A nanobody against a glyoxalase-like domain

A protein surface that mixes aromatic rings, charged side chains and exposed backbone poses a double problem: a partner must cover the nonpolar groups without stranding the polar ones away from water. The target here, a glyoxalase-like domain-containing protein from Micrococcales, presented such a surface to a nanobody. All structures and outcomes described were computed, and none was tested by experiment.

The target sequence was: MAYSFQVVIDSRDPHAQADWWAETLGWTVEPSDEDFIRRMIAEGYATEAETTTHHGVLVWASAQAICPPDQVGDRGRQRFLFQAVPEDKTVKNRVH

The starting nanobody was: EVQLVESGGGLVQAGGSLRLSCAASGRIVSRFNMGWFRQAPGKERTFVARIESGDGSPYYADSVKGRFTISRDNAKNTVYLQMNSLKPEDTAIYYCAAFRIIDLDTPFKYWGQGTQVTVSS

Residues are numbered sequentially along each chain, without an antibody numbering scheme. In the starting model, the binder's framework, CDR2 and CDR3 surrounded a target loop running from Gly44 to Thr47. CDR3 also reached the target's helical Phe36 and Met40 and the strands bearing Trp60 and Arg79. Each step was made from, and compared with, the best design so far, called the reference.

The first step, R50M/Y59Q/F99Y/I101S, gave a large predicted loss. In CDR2, Arg50 had formed a salt bridge with target Glu50, and Tyr59 had rested on target Thr47. In CDR3, Phe99 had met target Tyr45, while Ile101 covered target Phe36, Met40 and Trp60. The variant could not be placed reliably. Losing a charge pair and nonpolar cover may both have mattered.

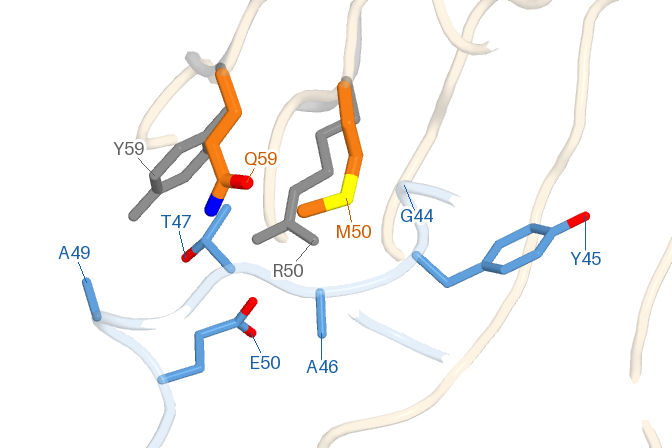
R50M and Y59Q overlaid on the reference pose near target Ala46, Thr47 and Glu50, with old side chains gray, new ones orange and target residues blue. Throughout, dashed lines are the polar contacts of just the one model drawn; only those that persist from model to model count as bonds in the text.

For R50S/Y59F/F99V/D103E, the predicted effect was negative. Serine could not replace the charge of binder Arg50, and valine offered target Tyr45 less surface. Glutamate kept the charge of Asp103 in CDR3 but lengthened a side chain already paired with target Arg79. No dependable pose emerged to distinguish these possible costs.

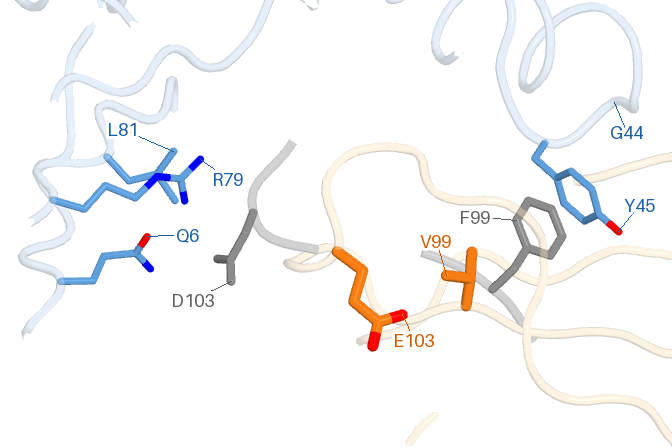
D103E and F99V overlaid on the reference pose near target Gln6, Tyr45 and Arg79.

D55N/D103N/L104G/K109R was expected to hurt. Binder Leu104 had lain against target Trp60, Ala63, Gln64, Ala65 and Leu81, and glycine removed that side chain altogether. Asparagine neutralized the partner of target Arg79. Elsewhere in the binder, Lys109 had leaned on target Tyr45, and Asp55 had made no lasting contact. The variant's position was uncertain, but lost packing at 104 was a plausible cause.

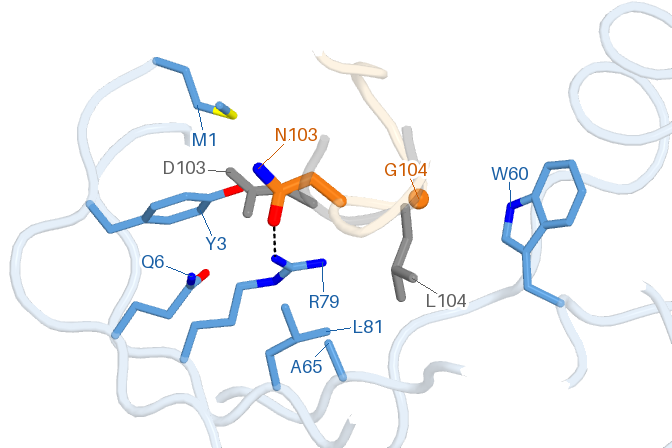
D103N and L104G with target Gln6, Trp60, Arg79 and Leu81.

The single substitution I102E was predicted to make little difference, and the reference was retained. Neither isoleucine nor glutamate at this CDR3 position engaged the target steadily, which probably explained why so sharp a change in chemistry was tolerated.

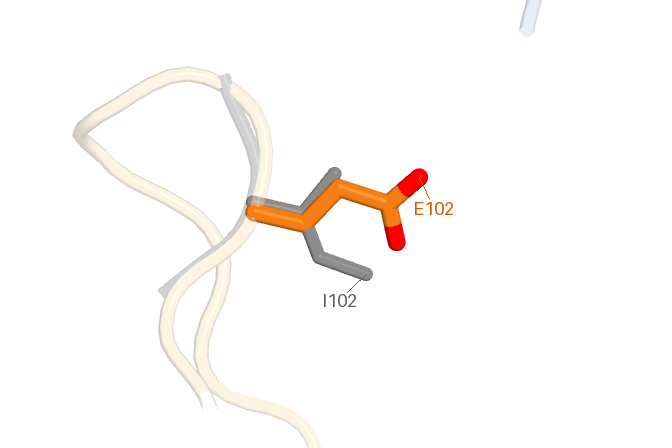
I102E, with no target residue near enough to be drawn.

A predicted loss followed Y59L/D103T/T106P/K109Y. The substitutions removed the ring lying on target Thr47 and the charge facing target Arg79, and replaced the lysine beside target Tyr45. Binder Thr106 had only grazed target Phe36, though proline there could have constrained CDR3. Without a trustworthy pose, the cause remained open.

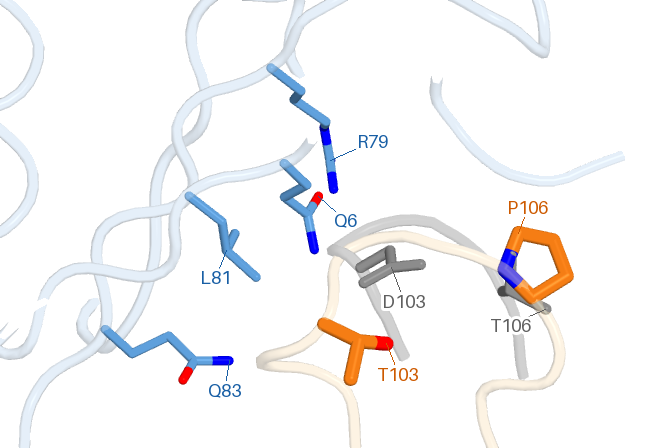
D103T and T106P with target Gln6, Arg79, Leu81 and Gln83.

I101D alone had a negative predicted effect. The isoleucine had occupied the hydrophobic patch formed by target Phe36, Met40 and Trp60, and with aspartate the binder found no convincing placement. A carboxylate is costly to strip of water, and these side chains presumably offered little in return.

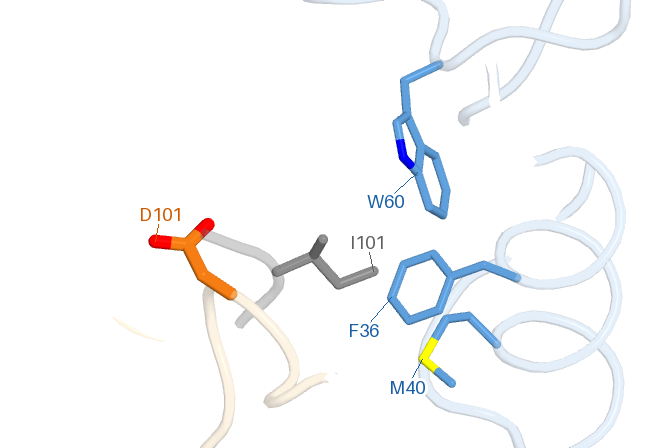
I101D overlaid on the reference pose beside target Phe36, Met40 and Trp60.

The pair F99I/I101L was expected to hurt. Both positions stayed hydrophobic, but the shapes presented to target Tyr45 and the neighboring patch changed, and the pose became uncertain. Hydrophobicity alone thus seemed insufficient, although either substitution could have been responsible.

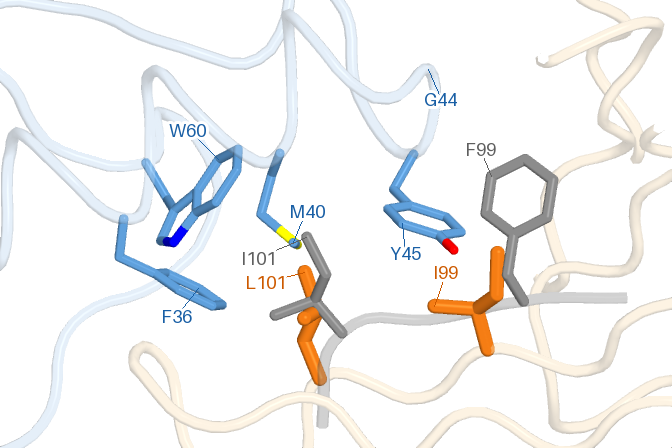
F99I and I101L with target Phe36, Met40, Tyr45 and Trp60.

N33D/F99R/I101L/L104Y produced a large predicted loss. Charged side chains replaced binder Phe99, which had lain against target Tyr45, and Asn33 of CDR1, which had brushed it. Position 101 changed its branching, and a bulky ring replaced the leucine on the target strands. Buried charge or crowding may have contributed, but the modelled complex was too uncertain to say.

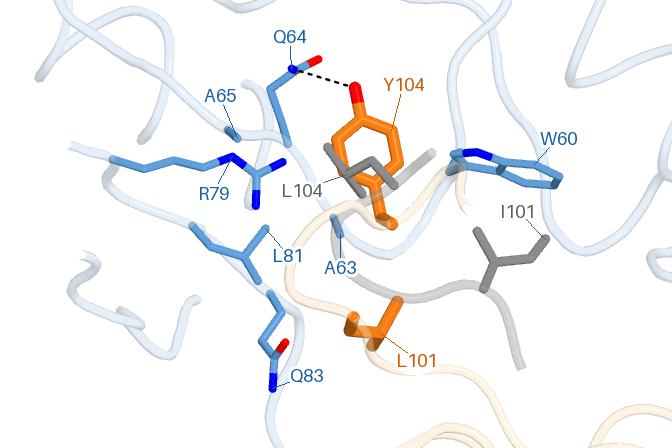
L104Y and I101L with target Trp60, Ala63, Gln64 and Leu81.

F99L gave a predicted gain and became the reference. Leucine kept the contact with target Tyr45 and added one with Gly44. Around it, binder Asn33 gained a hydrogen bond to the backbone of target Tyr45, binder Ile101 reached that tyrosine, and binder Glu52 met target Thr47. In exchange, binder Phe37, Phe47 and Arg50 lost their respective contacts with target Tyr45, Gly44 and Ala46. The smaller side chain apparently let the target loop settle differently against the nanobody.

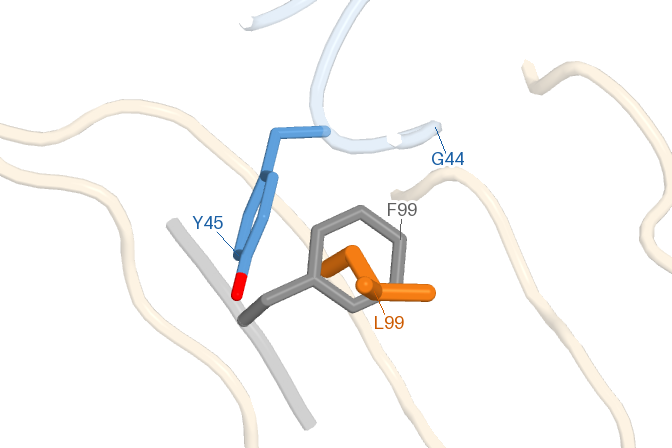
F99L beside target Gly44 and Tyr45.

With Leu99 carried forward, D103N/L104G had a strongly negative predicted effect. In this reference, binder Asp103 made a hydrogen bond to target Gln6 and a backbone hydrogen bond to Arg79, while binder Leu104 still covered the strands around target Trp60. The variant had no reliable pose. Glycine removed the packing side chain and may also have loosened the loop.

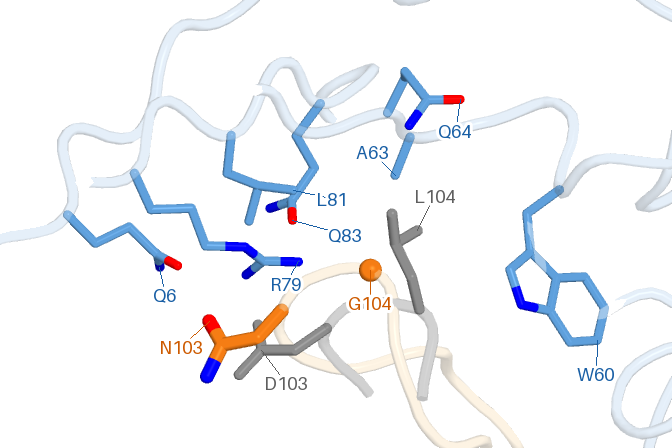
D103N and L104G with target Gln6, Trp60, Ala63 and Arg79.

D103N/L104V was expected to help, and both substitutions were carried forward. Asn103 preserved the hydrogen bonds to target Gln6 and Arg79. Val104 kept the backbone hydrogen bond to target Trp60 and the packing against Trp60, Ala63 and Gln64, though it no longer reached Ala65 or Leu81. Since the preceding variant differed only at 104, the predictions clearly favored valine over glycine. The contacts did not explain the advantage over the original aspartate and leucine.

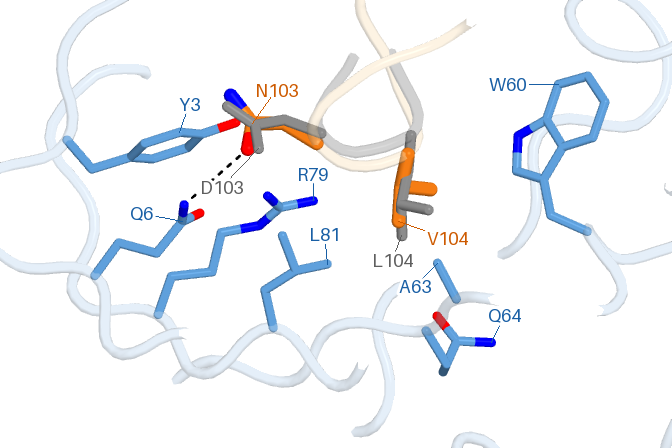
D103N and L104V with target Gln6, Trp60, Gln64 and Arg79.

R31Y/N33H/R50T/V104I brought a large predicted loss. Binder Asn33 and Arg50 had by now both lain against target Gly44, with the asparagine hydrogen-bonded to its backbone, whereas binder Arg31 had scarcely reached target Glu50. Disturbing the hold on that loop or enlarging Val104 could have been costly, but the variant's placement was unresolved.

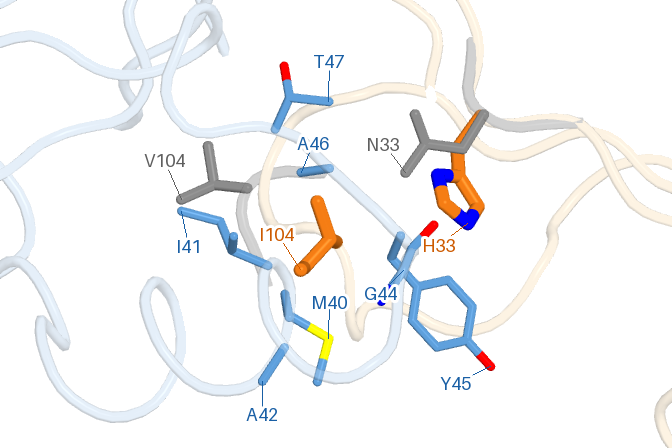
V104I and N33H overlaid on the reference pose, with target Met40, Gly44 and Tyr45.

The predicted effect of L99W was strongly negative. Tryptophan stayed against target Tyr45 and added a hydrogen bond to its backbone, and framework Phe37 and Phe47 regained the target loop. However, binder Arg50 lost target Gly44, and Pro107 in CDR3 lost target Met40 and Tyr45. The large ring seemed to improve its own contacts at the expense of its neighbors.

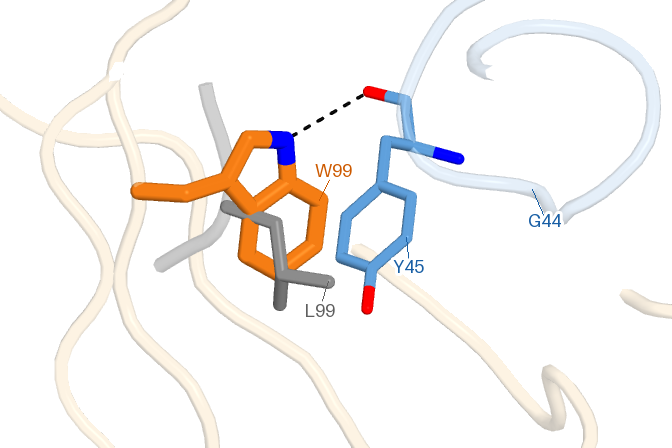
L99W beside target Gly44 and Tyr45.

L99W/P107L/F108E/K109R yielded a predicted gain and became the reference. Trp99 made the same contacts as before, and the framework phenylalanines again met the loop. This time Leu107 spanned target Phe36, Met40 and Tyr45, as proline had done beside Leu99. Arg109 preserved the lysine's hydrogen bond and packing with target Tyr45, while Glu108 gave up a marginal contact there. Binder Arg50 and Ile101 lost their packing with target Gly44 and Tyr45, respectively. Leucine's longer reach may have accommodated the tryptophan, but the reversal could be credited only to the three accompanying substitutions as a group.

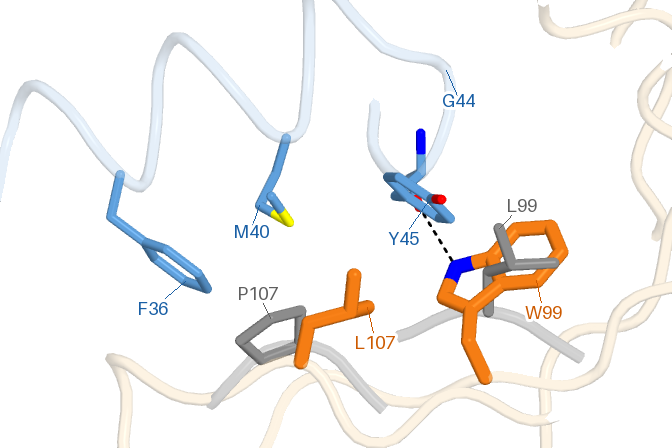
P107L and L99W with target Phe36, Met40, Gly44 and Tyr45.

T106E was essentially neutral in the prediction and was not adopted. Threonine and glutamate alike only skimmed target Phe36, consistent with a position at the rim where a charge could stay in water.

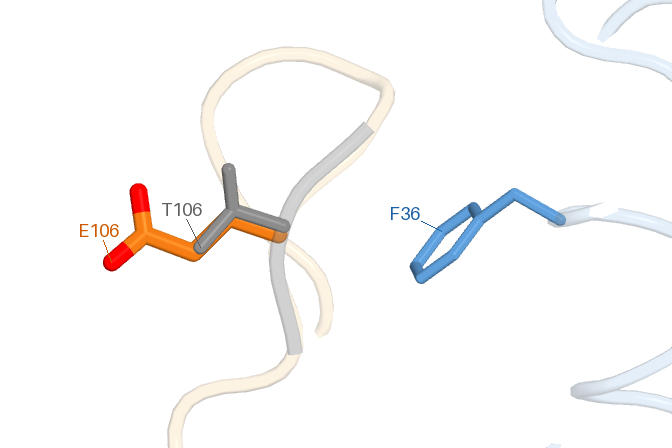
T106E near target Phe36.

N103E/L107A was expected to hurt considerably. Ala107 retained target Phe36 but fell short of Met40 and Tyr45. Glu103 kept the backbone hydrogen bond to target Arg79 but exchanged Gln6 for Tyr3 as its other partner on the target. The missing contacts at 107 echoed those of L99W alone, suggesting a shared cause, although the glutamate may have contributed.

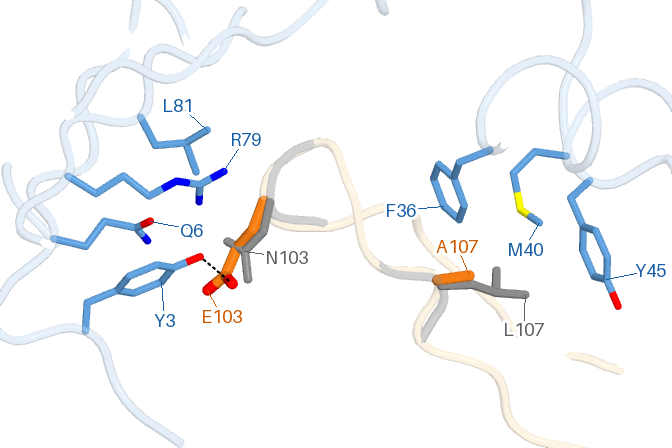
N103E and L107A with target Tyr3, Gln6, Phe36, Met40 and Tyr45.

F32Y/W99F/R100K/V104G resulted in a predicted loss. Phe99 still lay against target Tyr45 but could not donate the hydrogen bond to its backbone. Gly104 kept its backbone bond to target Trp60 but lost all its packing, and binder Asn103 let go of target Gln6. Binder positions 32 and 100 had no persistent contact before or after. A renewed salt bridge between binder Arg50 and target Glu50 evidently did not compensate.

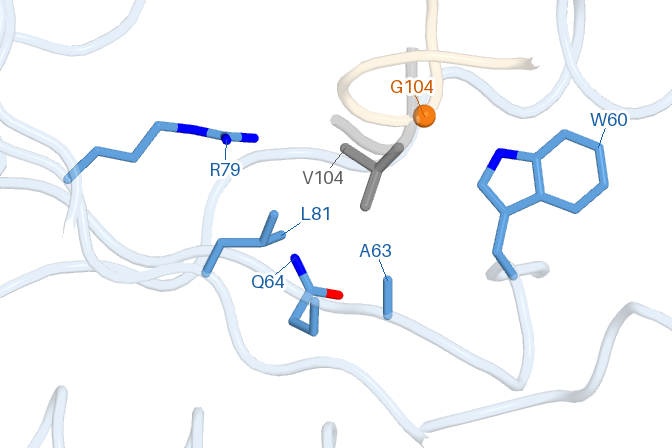
V104G with target Trp60, Ala63, Gln64, Arg79 and Leu81.

The best design overall carried F99W/D103N/L104V/P107L/F108E/K109R, all in CDR3. It showed a large predicted gain over the start and a confidently modelled interface.

Its sequence was: EVQLVESGGGLVQAGGSLRLSCAASGRIVSRFNMGWFRQAPGKERTFVARIESGDGSPYYADSVKGRFTISRDNAKNTVYLQMNSLKPEDTAIYYCAAWRIINVDTLERYWGQGTQVTVSS

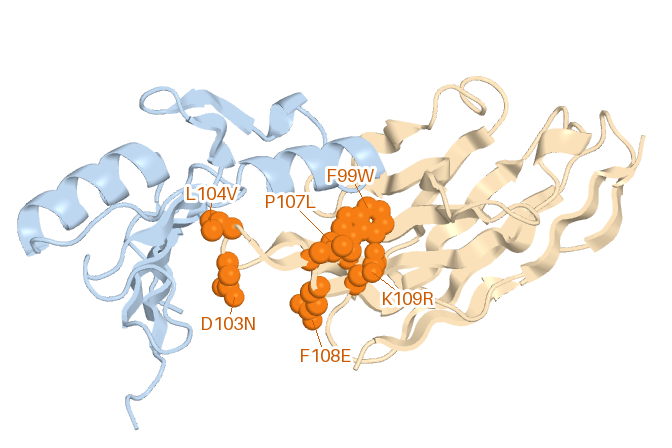
The final complex, with the target pale blue, the binder pale orange and side chains that differ from the start as orange spheres.

The predictions favored a binder that enclosed target Tyr45 and covered the adjoining Phe36, Met40 and Trp60. Binder Ile101 and Leu107 supplied the aliphatic cover, while Trp99 and Arg109 combined packing with hydrogen bonds to the tyrosine, supported along the target loop by binder Phe37, Phe47, Arg50 and Tyr59. Position 99 depended on its surroundings: leucine helped alone, whereas tryptophan helped only with the substitutions at 107 to 109. On the target strands, the favored pairing was a compact hydrogen-bonding asparagine at 103 and a hydrophobic valine at 104, and the best design needed neither of the starting salt bridges. Peripheral positions 102 and 106 tolerated glutamate without benefit. The predictions argued against aspartate at 101, glycine at 104 and, less directly, a short side chain at 107 alongside Trp99.